# Nanobody design review: a LuxR family transcriptional regulator from Embleya

Target sequence: MDKLSLRTATKEQLASARSTSSGRSSVAMPGGSRRQLRQTLIALTAGNALDRHENPGEASLIVLTGHIRLSAGDDSVEGTSGDLLVVPEEPHTVEAVEDSAVILTVGTSGTTAGA

Starting nanobody, numbered sequentially along the chain: QVQLVESGGGLVQPGGSLRLSCAASGFTLSSYAMSWVRQAPGEGFEWVSSIFRSGSTDDGDSAKGRFTTSRDDAKNTLYLQMSNLQPEDTGVYYCATGARWAFIDFFDSWGQGTQVTVSS

Predicted structure:
């Protein structure tokens, strides 16, 4: 069994994001790249965005702190601490209205077929 | 059971072209996001490009304007058409299931890679 403090990871990743010109930082949660369930903590400083992209699989965002806007086409939704946003299959962007930290959860397709 | 096999690498002169293939078995390639990733000698992995289930593509900085990713659903095969190759494009090219989301890589299964060497 593994444990990670989201409070500590958020503090560390926000500090890291603030120290870079890109205004972003991330750390993968325990479970590693060999699992279909992938979780990544992302810190994004105010005014920065993650560019338009499509999902590598089914995805959600949980807002740990701050304020983000998730947009796809003409639709958008905002989330603040404690909100879960379901990420659409369509191309989308994520913008930070404030310094924010989120958990991105991706269910990768997993190319290992089960018996 | 899932298998990805890259081919089409080789030696080419600067300015030349190559077409890489990635034959997939054990799954339907068009049901997943797929990517090309490369590794230059002594360096880490560099994401090259992705193709999504929709057929849309996303290219890394090294690929823009020079490389085109496509797939042939009937042959269950992913392609990378490379043009205007330069010595810095030298490396092992892998296909992988998954894609880059923003600056985060979500790659699952990888092939064995095919060597591309660009030198005069």
């Amino acid at each position: 069994m593994d444990k990670l403090s989201l409070r500590t990871a958020t503090k560390e990743q926000l500090a890291s994001a603030r120290s870079t010109s890109s205004g972003r930082s991330s750390v993968a949660m325990p479970g590693g790249s060999r699992r279909q369930l992938r979780q990544t903590l992302i810190a994004l400083t105010a005014g920065n965005a993650l560019d338009r992209h499509e999902n590598p699989g089914e995805a959600s965002l949980i807002v740990l702190t701050g304020h983000i806007r998730l947009s796809a086409g003409d639709d958008s939704v905002e989330g603040t601490s404690g909100d879960l946003l379901v990420v659409p299959e369509e191309p989308h962007t994520v913008e930070a209205v404030e310094d924010s930290a989120v958990i991105l959860t991706v269910g990768t397709s997993g190319t290992t077929a089960g018996a | 059971q899932v298998q990805l096999v890259e081919s089409g690498g080789g030696l080419v002169q600067p300015g030349g072209s190559l077409r890489l293939s990635c034959a997939a078995s054990g799954f339907t390639l068009s049901s997943y996001a797929m990517s090309w990733v490369r590794q230059a000698p002594g360096e880490g992995f560099e994401w090259v490009s992705s193709i999504f289930r929709s057929g849309s593509t996303d290219d890394g900085d090294s690929a823009k304007g020079r490389f085109t990713t496509s797939r042939d659903d009937a042959k269950n095969t992913l392609y990378l058409q490379m043009s205007n190759l330069q010595p810095e494009d030298t490396g092992v090219y892998y296909c992988a299931t998954g894609a880059r989301w923003a600056f985060i890589d979500f790659f699952d299964s990888w092939g064995q890679g095919t060597q591309v060497t660009v030198s005069s």

All structures and binding effects described here were computed, not measured.

## CDR3 and its neighbouring loops

The first candidate changed the binder's phenylalanine 103 to tyrosine. This CDR3 ring had rested against target Arg24, Ser25, Ser26, Ile42 and Leu50. The predicted effect was negative, and the complex could not be modelled reliably. The partly nonpolar patch may have been a poor place for an added hydroxyl.

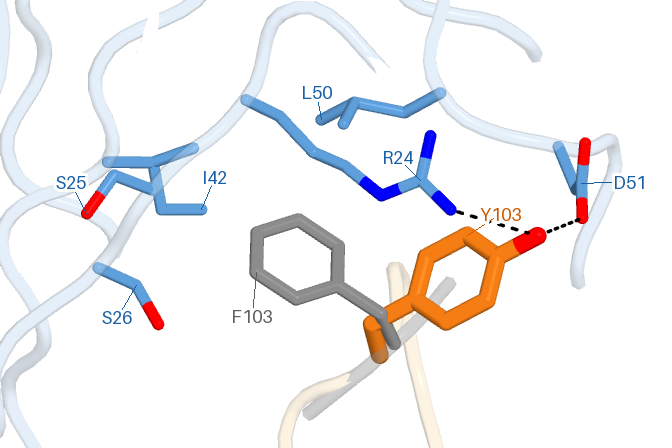
Phenylalanine 103 to tyrosine near target Arg24, Ile42 and Leu50, with the old side chain gray, the new one orange and target residues blue. Throughout, dashed lines are the polar contacts of just the one model drawn; the text follows the consensus of the predictions, so the two can differ.

Further along CDR3, aspartate 108 to phenylalanine replaced a residue that formed a salt bridge with target Arg38 and touched Thr108. The candidate scored above the starting design and became the baseline. The ring lay against target Gln36, Arg38 and Thr108, while binder Tyr32 gained a hydrogen bond to the target's Ser109 backbone and binder Ala33 met target Pro56. Covering these side chains was probably worth more than a salt bridge competing with water.

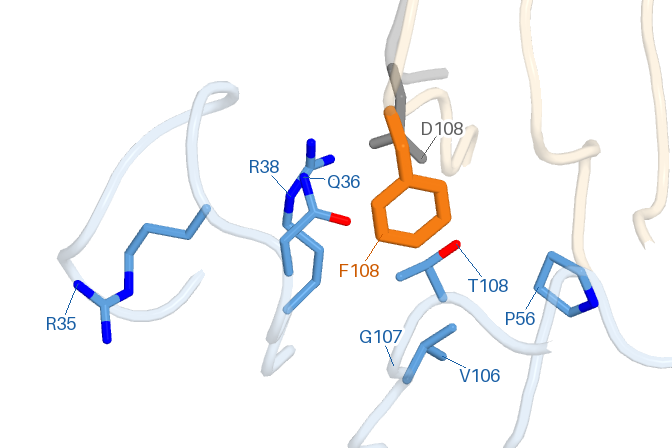
Aspartate 108 to phenylalanine beside target Gln36, Arg38 and Thr108.

One candidate combined phenylalanine 27 to leucine in CDR1, arginine 53 to tyrosine in CDR2, and glycine 98 to aspartate and phenylalanine 106 to leucine in CDR3. Phe27 had no stable contact, Arg53 paired with target Glu89, Gly98 grazed target Pro56, and Phe106 covered target Arg38, Pro56, Leu104 and Val106. It scored far below the baseline and gave no dependable binding geometry. Losing both a charge pair and aromatic packing could have contributed.

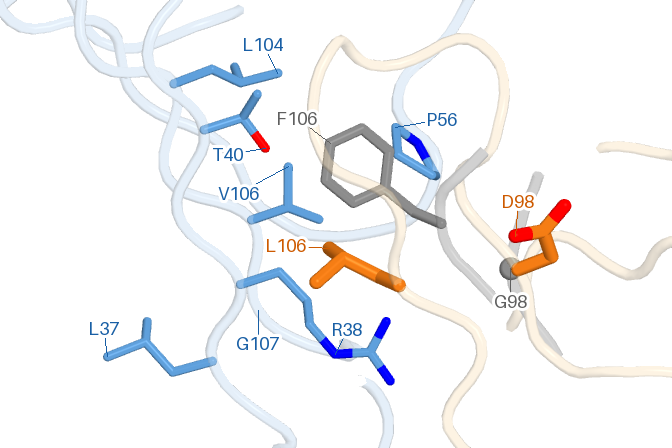
Phenylalanine 106 to leucine and glycine 98 to aspartate, overlaid on the baseline pose near target Arg38, Pro56 and Val106.

Alanine 102 to glutamate lengthened a CDR3 side chain that touched target Leu50. The mutation was expected to hurt. Glu102 kept that contact and added a salt bridge to target Arg24, but binder Phe103 lost target Ile42. Disturbing the neighbouring ring apparently cost more than the charge pair returned.

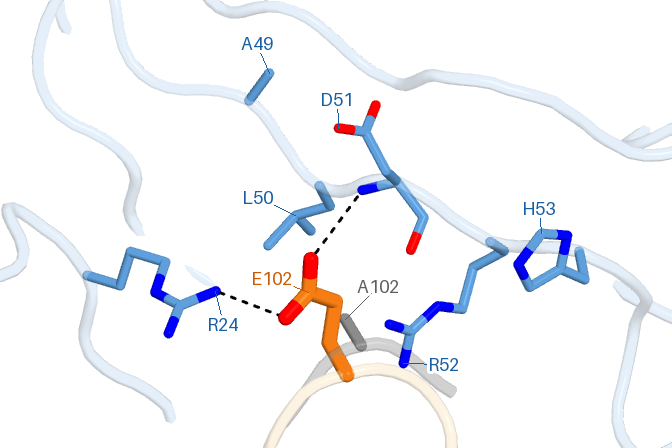
Alanine 102 to glutamate beside target Arg24 and Leu50.

Threonine 28 to glutamate, arginine 53 to lysine, alanine 99 to proline and phenylalanine 103 to tyrosine came together. On the target, Thr28 had brushed Ala115, Arg53 had paired with Glu89, Ala99 had touched Pro56, and Phe103 had covered the patch around Ile42 and Leu50. The predicted effect was strongly negative, with no reliable placement. Tyr103 had already scored poorly alone, and proline may also have strained CDR3.

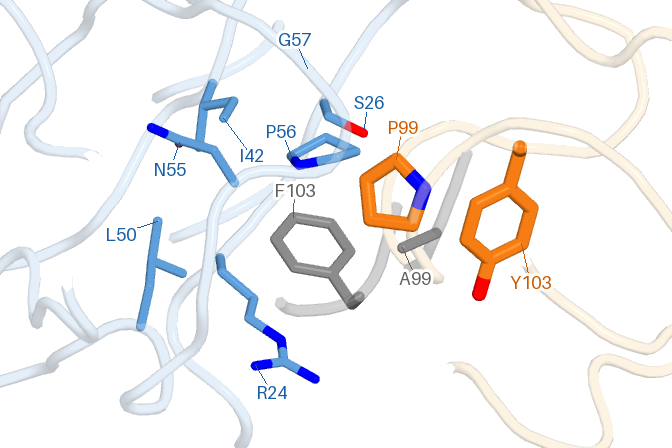
Phenylalanine 103 to tyrosine and alanine 99 to proline, overlaid on the baseline pose near target Ile42, Leu50 and Pro56.

## CDR2 at target Glu54, and CDR3 at target Arg38

The next candidate carried serine 31 to asparagine, serine 54 to threonine, serine 56 to isoleucine and phenylalanine 108 to leucine. Ser31 had skimmed target Ser109 through Thr111, both CDR2 serines had hydrogen-bonded to target Glu54, and Phe108 had covered target Gln36, Arg38 and Thr108. It scored far below the baseline. Its pose was uncertain, so disrupted hydrogen bonds and the missing ring were only possible causes.

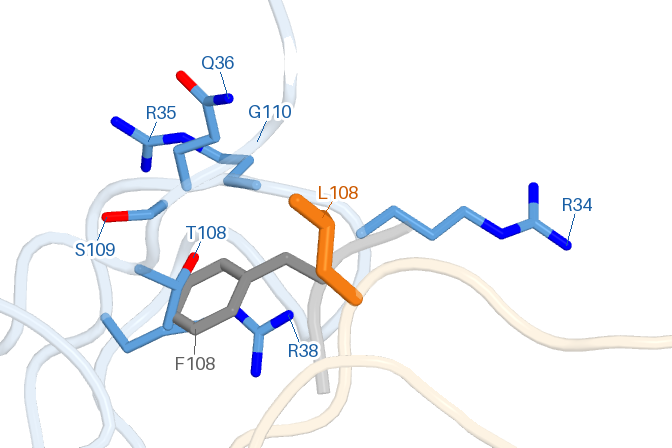
Phenylalanine 108 to leucine near target Gln36, Arg38 and Thr108.

Another combined glycine 26 to leucine, phenylalanine 52 to tyrosine, serine 56 to valine and phenylalanine 108 to proline. Gly26 had no consistent partner, Phe52 and Ser56 met target Glu54, and Phe108 lay on the patch around target Arg38. The set was expected to hurt greatly, and no trustworthy pose emerged. Valine lacks serine's hydroxyl and proline restricts the backbone, but neither effect was isolated.

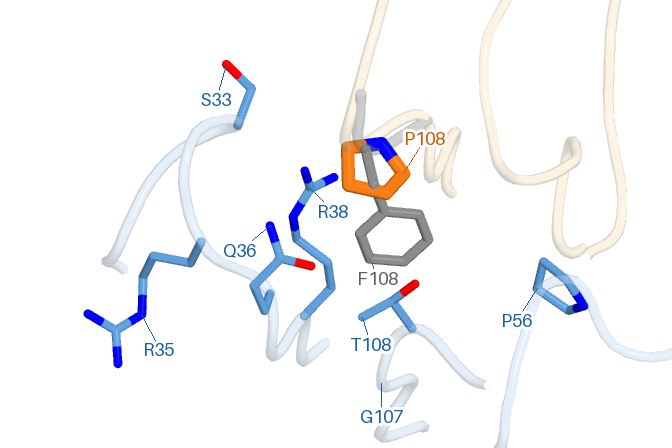
Phenylalanine 108 to proline, overlaid on the baseline pose near target Gln36, Arg38 and Thr108.

Serine 56 to arginine altered a hydrogen-bond partner of target Glu54. The candidate scored about level with the baseline and was not kept. Arg56 lay against Glu54 and formed a salt bridge with it, and binder Ser31 gained contact with target Gly110. The cost of ordering a long, hydrated side chain may have cancelled the gain.

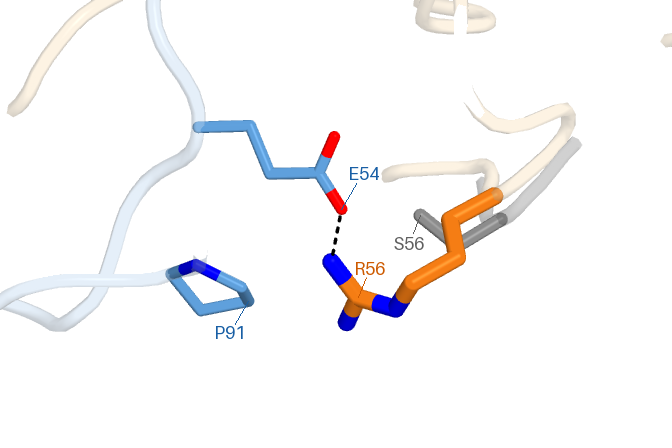
Serine 56 to arginine near target Glu54 and Pro91.

## The surface around target Pro56 and Ile42

Tyrosine 32 to methionine, arginine 53 to lysine, isoleucine 104 to valine and phenylalanine 106 to isoleucine were tried together. Tyr32 had contacted target Ser109 and Gly110, and Arg53 target Glu89. Ile104 had rested on target Thr40 and Ile42, and Phe106 on target Arg38, Pro56, Leu104 and Val106. The predicted effect was positive, and all four entered the baseline.

Lys53 and Val104 preserved their predecessors' contacts, Met32 retained only target Gly110, and Ile106 kept all but target Leu104. The contacts did not explain the gain, and no single mutation could be credited.

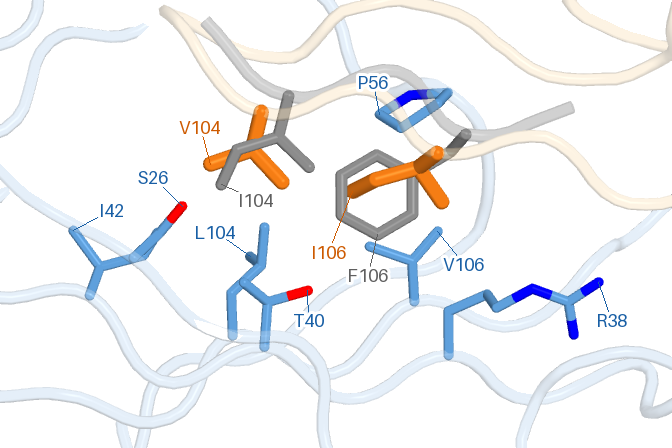
Phenylalanine 106 to isoleucine and isoleucine 104 to valine near target Arg38, Thr40, Ile42 and Val106.

Glycine 98 to leucine added a side chain where CDR3 only grazed target Pro56. This candidate scored far below the baseline and could not be placed with confidence. The position may have lacked room, or the loop may have needed glycine's backbone freedom. Either would also fit the earlier candidate containing Asp98.

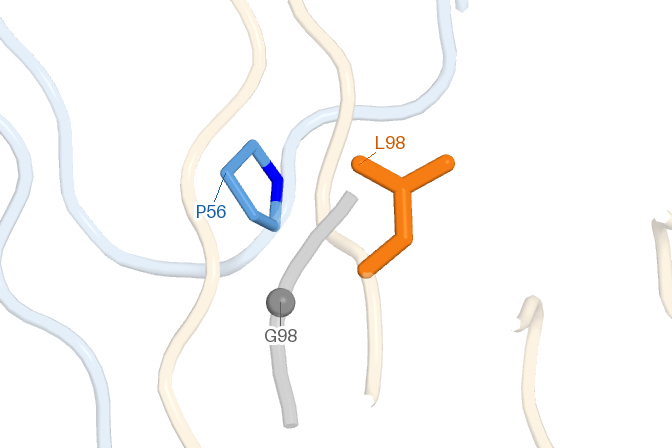
Glycine 98 to leucine beside target Pro56.

Phenylalanine 103 to aspartate put a charge in place of the ring lying on target Arg24, Ser25, Ser26, Ile42 and Leu50. The predicted effect was strongly negative. Asp103 made only a salt bridge to target Arg24, while binder Met32 and Trp101 lost their packing against target Gly110 and His92, respectively. Together with the tyrosine result, this suggested a preference for a wholly nonpolar side chain.

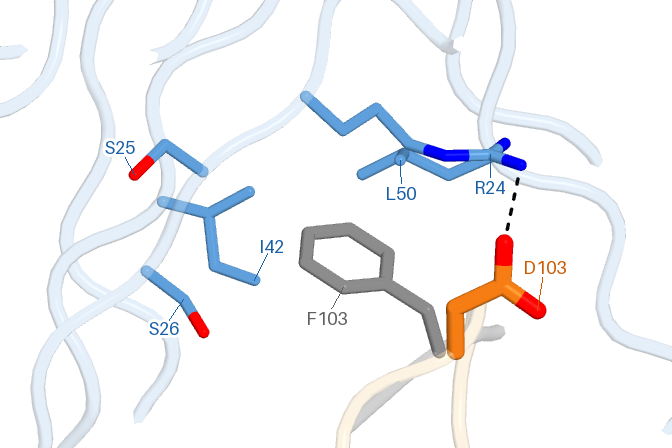
Phenylalanine 103 to aspartate near target Arg24, Ile42 and Leu50.

The next set was glycine 26 to valine, serine 56 to asparagine, alanine 99 to tyrosine and phenylalanine 107 to tyrosine. Gly26 had skimmed target Thr111 through Ala113, and Ala99 had touched target Pro56. Ser56 had hydrogen-bonded to target Glu54, and the Phe107 backbone to target Arg38. The combination was expected to hurt.

Both hydrogen bonds survived, Val26 brushed target Ala113, and Tyr99 reached target Pro56 and Val106. Binder Phe52 also met Pro56, but binder Trp101 and Ile106 lost it, and Met32 lost target Gly110. The bulky Tyr99 may have displaced its neighbours, though it was not tested alone.

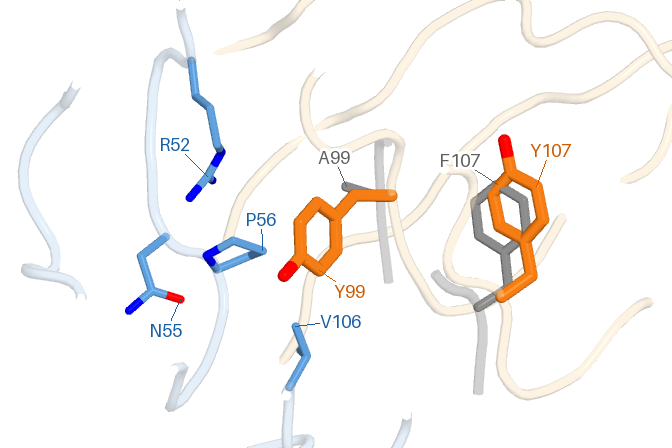
Alanine 99 to tyrosine and phenylalanine 107 to tyrosine, with target Asn55, Pro56 and Val106.

## CDR1, CDR2 and adjoining contacts

Threonine 28 to asparagine changed a CDR1 residue in faint contact with target Gly114. The predicted effect was neutral, and the baseline stayed. Asn28 had no persistent partner, and binder Met32 lost target Gly110, suggesting that these peripheral contacts mattered little.

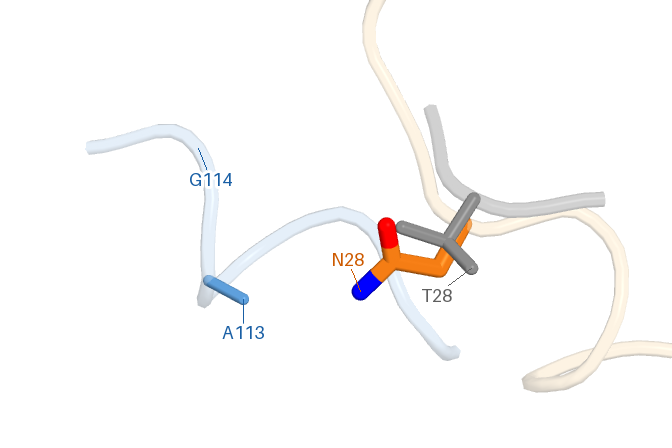
Threonine 28 to asparagine near target Ala113 and Gly114.

Phenylalanine 27 to valine and serine 31 to isoleucine accompanied serine 54 to tryptophan and isoleucine 106 to asparagine. The first two had lightly touched the target loop around Gly110, Ser54 had hydrogen-bonded to target Glu54, and Ile106 had covered target Arg38, Pro56 and Val106. The candidate scored far below the baseline.

Val27, Ile31 and Trp54 settled against target Thr111, Gly110 and Glu89, respectively, with Trp54 also bonding to the Glu89 backbone. However, Asn106 kept only target Val106, and binder Met32 lost target Gly110. A polar residue on a nonpolar patch and the loss of Ser54's hydrogen bond plausibly outweighed the additions.

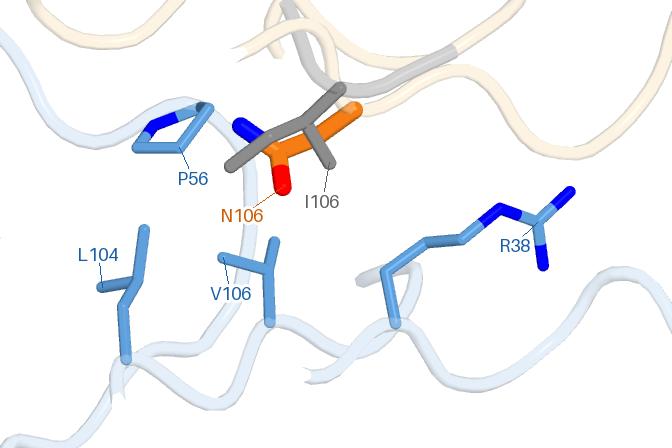
Isoleucine 106 to asparagine near target Arg38, Pro56 and Val106.

Phenylalanine 52 to tryptophan enlarged the CDR2 ring resting on target Glu54 and Asn55. It scored below the baseline. Trp52 kept both contacts and reached target Pro56, which binder Ala33 and Ala99 then no longer touched. The larger ring seemed to compete for surface that was already covered.

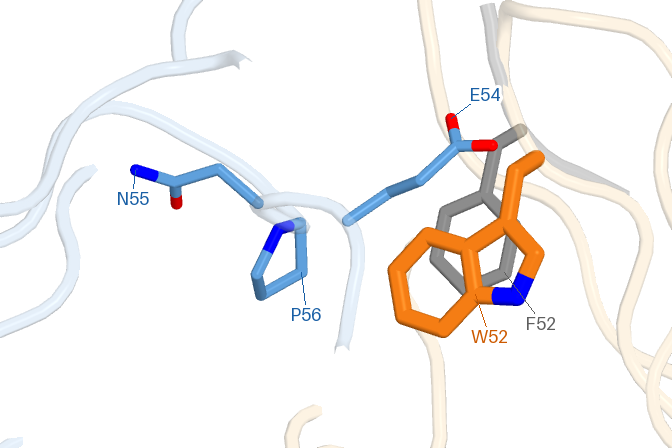
Phenylalanine 52 to tryptophan beside target Glu54, Asn55 and Pro56.

## The pocket around target His53 and His92

Another candidate joined phenylalanine 27 to valine, serine 31 to asparagine, tryptophan 101 to glutamine and isoleucine 106 to leucine. The CDR1 pair had brushed the loop around target Gly110, and Ile106 had met target Arg38, Pro56 and Val106. Trp101 had sat among target Ile42, Leu50, His53, Pro56, His92, Val94 and Leu104, hydrogen-bonding to His92. The set was expected to hurt severely and yielded no reliable pose. Removing the indole from this largely hydrophobic pocket was a likely cause, although it was not isolated.

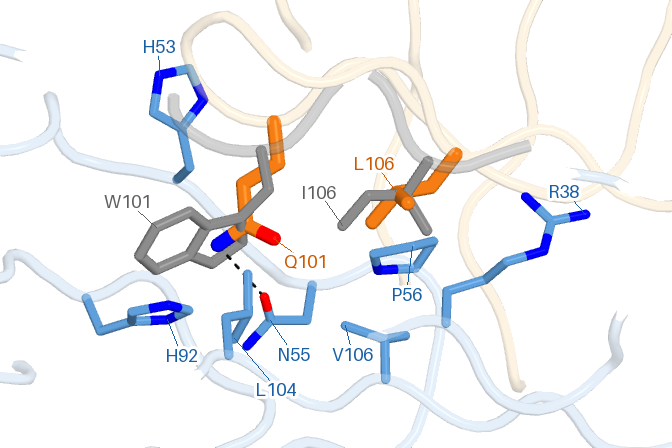
Tryptophan 101 to glutamine and isoleucine 106 to leucine near target His53, Pro56, His92 and Val106.

Alanine 102 to glycine removed the methyl group that touched target Leu50. The mutation was expected to help and was kept. Gly102 only grazed target Leu50 and His53, but binder Trp101 now reached target Leu61. A smaller, more flexible neighbour may have let the indole settle deeper, consistent with the poorer result for the larger glutamate.

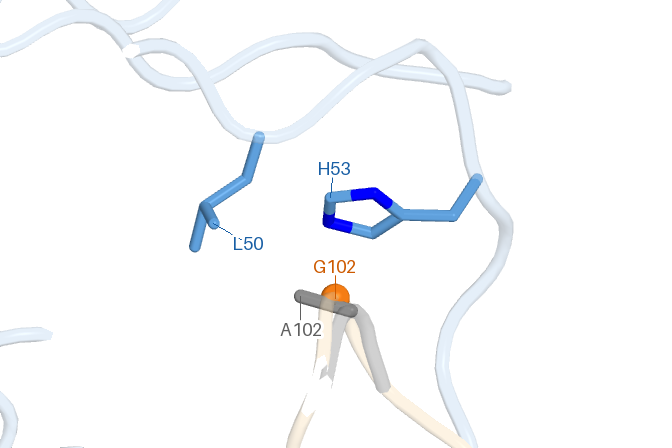
Alanine 102 to glycine beside target Leu50 and His53.

## The whole interface

The best design carried tyrosine 32 to methionine, arginine 53 to lysine, alanine 102 to glycine, isoleucine 104 to valine, phenylalanine 106 to isoleucine and aspartate 108 to phenylalanine. It scored far above the starting design, and its interface was predicted with moderate confidence.

Best design: QVQLVESGGGLVQPGGSLRLSCAASGFTLSSMAMSWVRQAPGEGFEWVSSIFKSGSTDDGDSAKGRFTTSRDDAKNTLYLQMSNLQPEDTGVYYCATGARWGFVDIFFSWGQGTQVTVSS

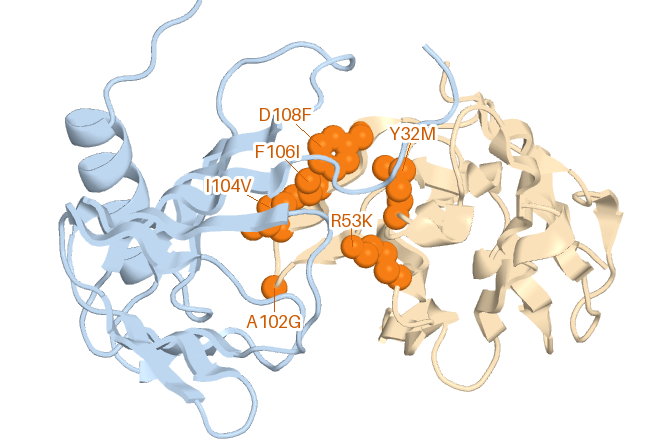
The whole final complex, with the target pale blue, the binder pale orange and side chains that differ from the start as orange spheres.

The predictions favored a hydrophobic CDR3: Trp101 in the pocket by target His92, Phe103 over target Ile42 and Leu50, and Phe108 across target Gln36 and Arg38. Nonpolar side chains suited binder positions 104 and 106, and small residues suited the positions nearby, with glycine at 98 and 102 and, less certainly, alanine at 99. In CDR2, the favored design kept Phe52, hydrogen-bond donors at 54 and 56 for target Glu54, and a positive charge at 53 for target Glu89.

The predictions disfavored polar groups at binder position 103, extra bulk at 52 or 98, and glutamate at 102. New salt bridges brought no predicted gain, and candidates that added contacts at the expense of CDR3 packing on target Ile42 or Pro56 scored below the baseline.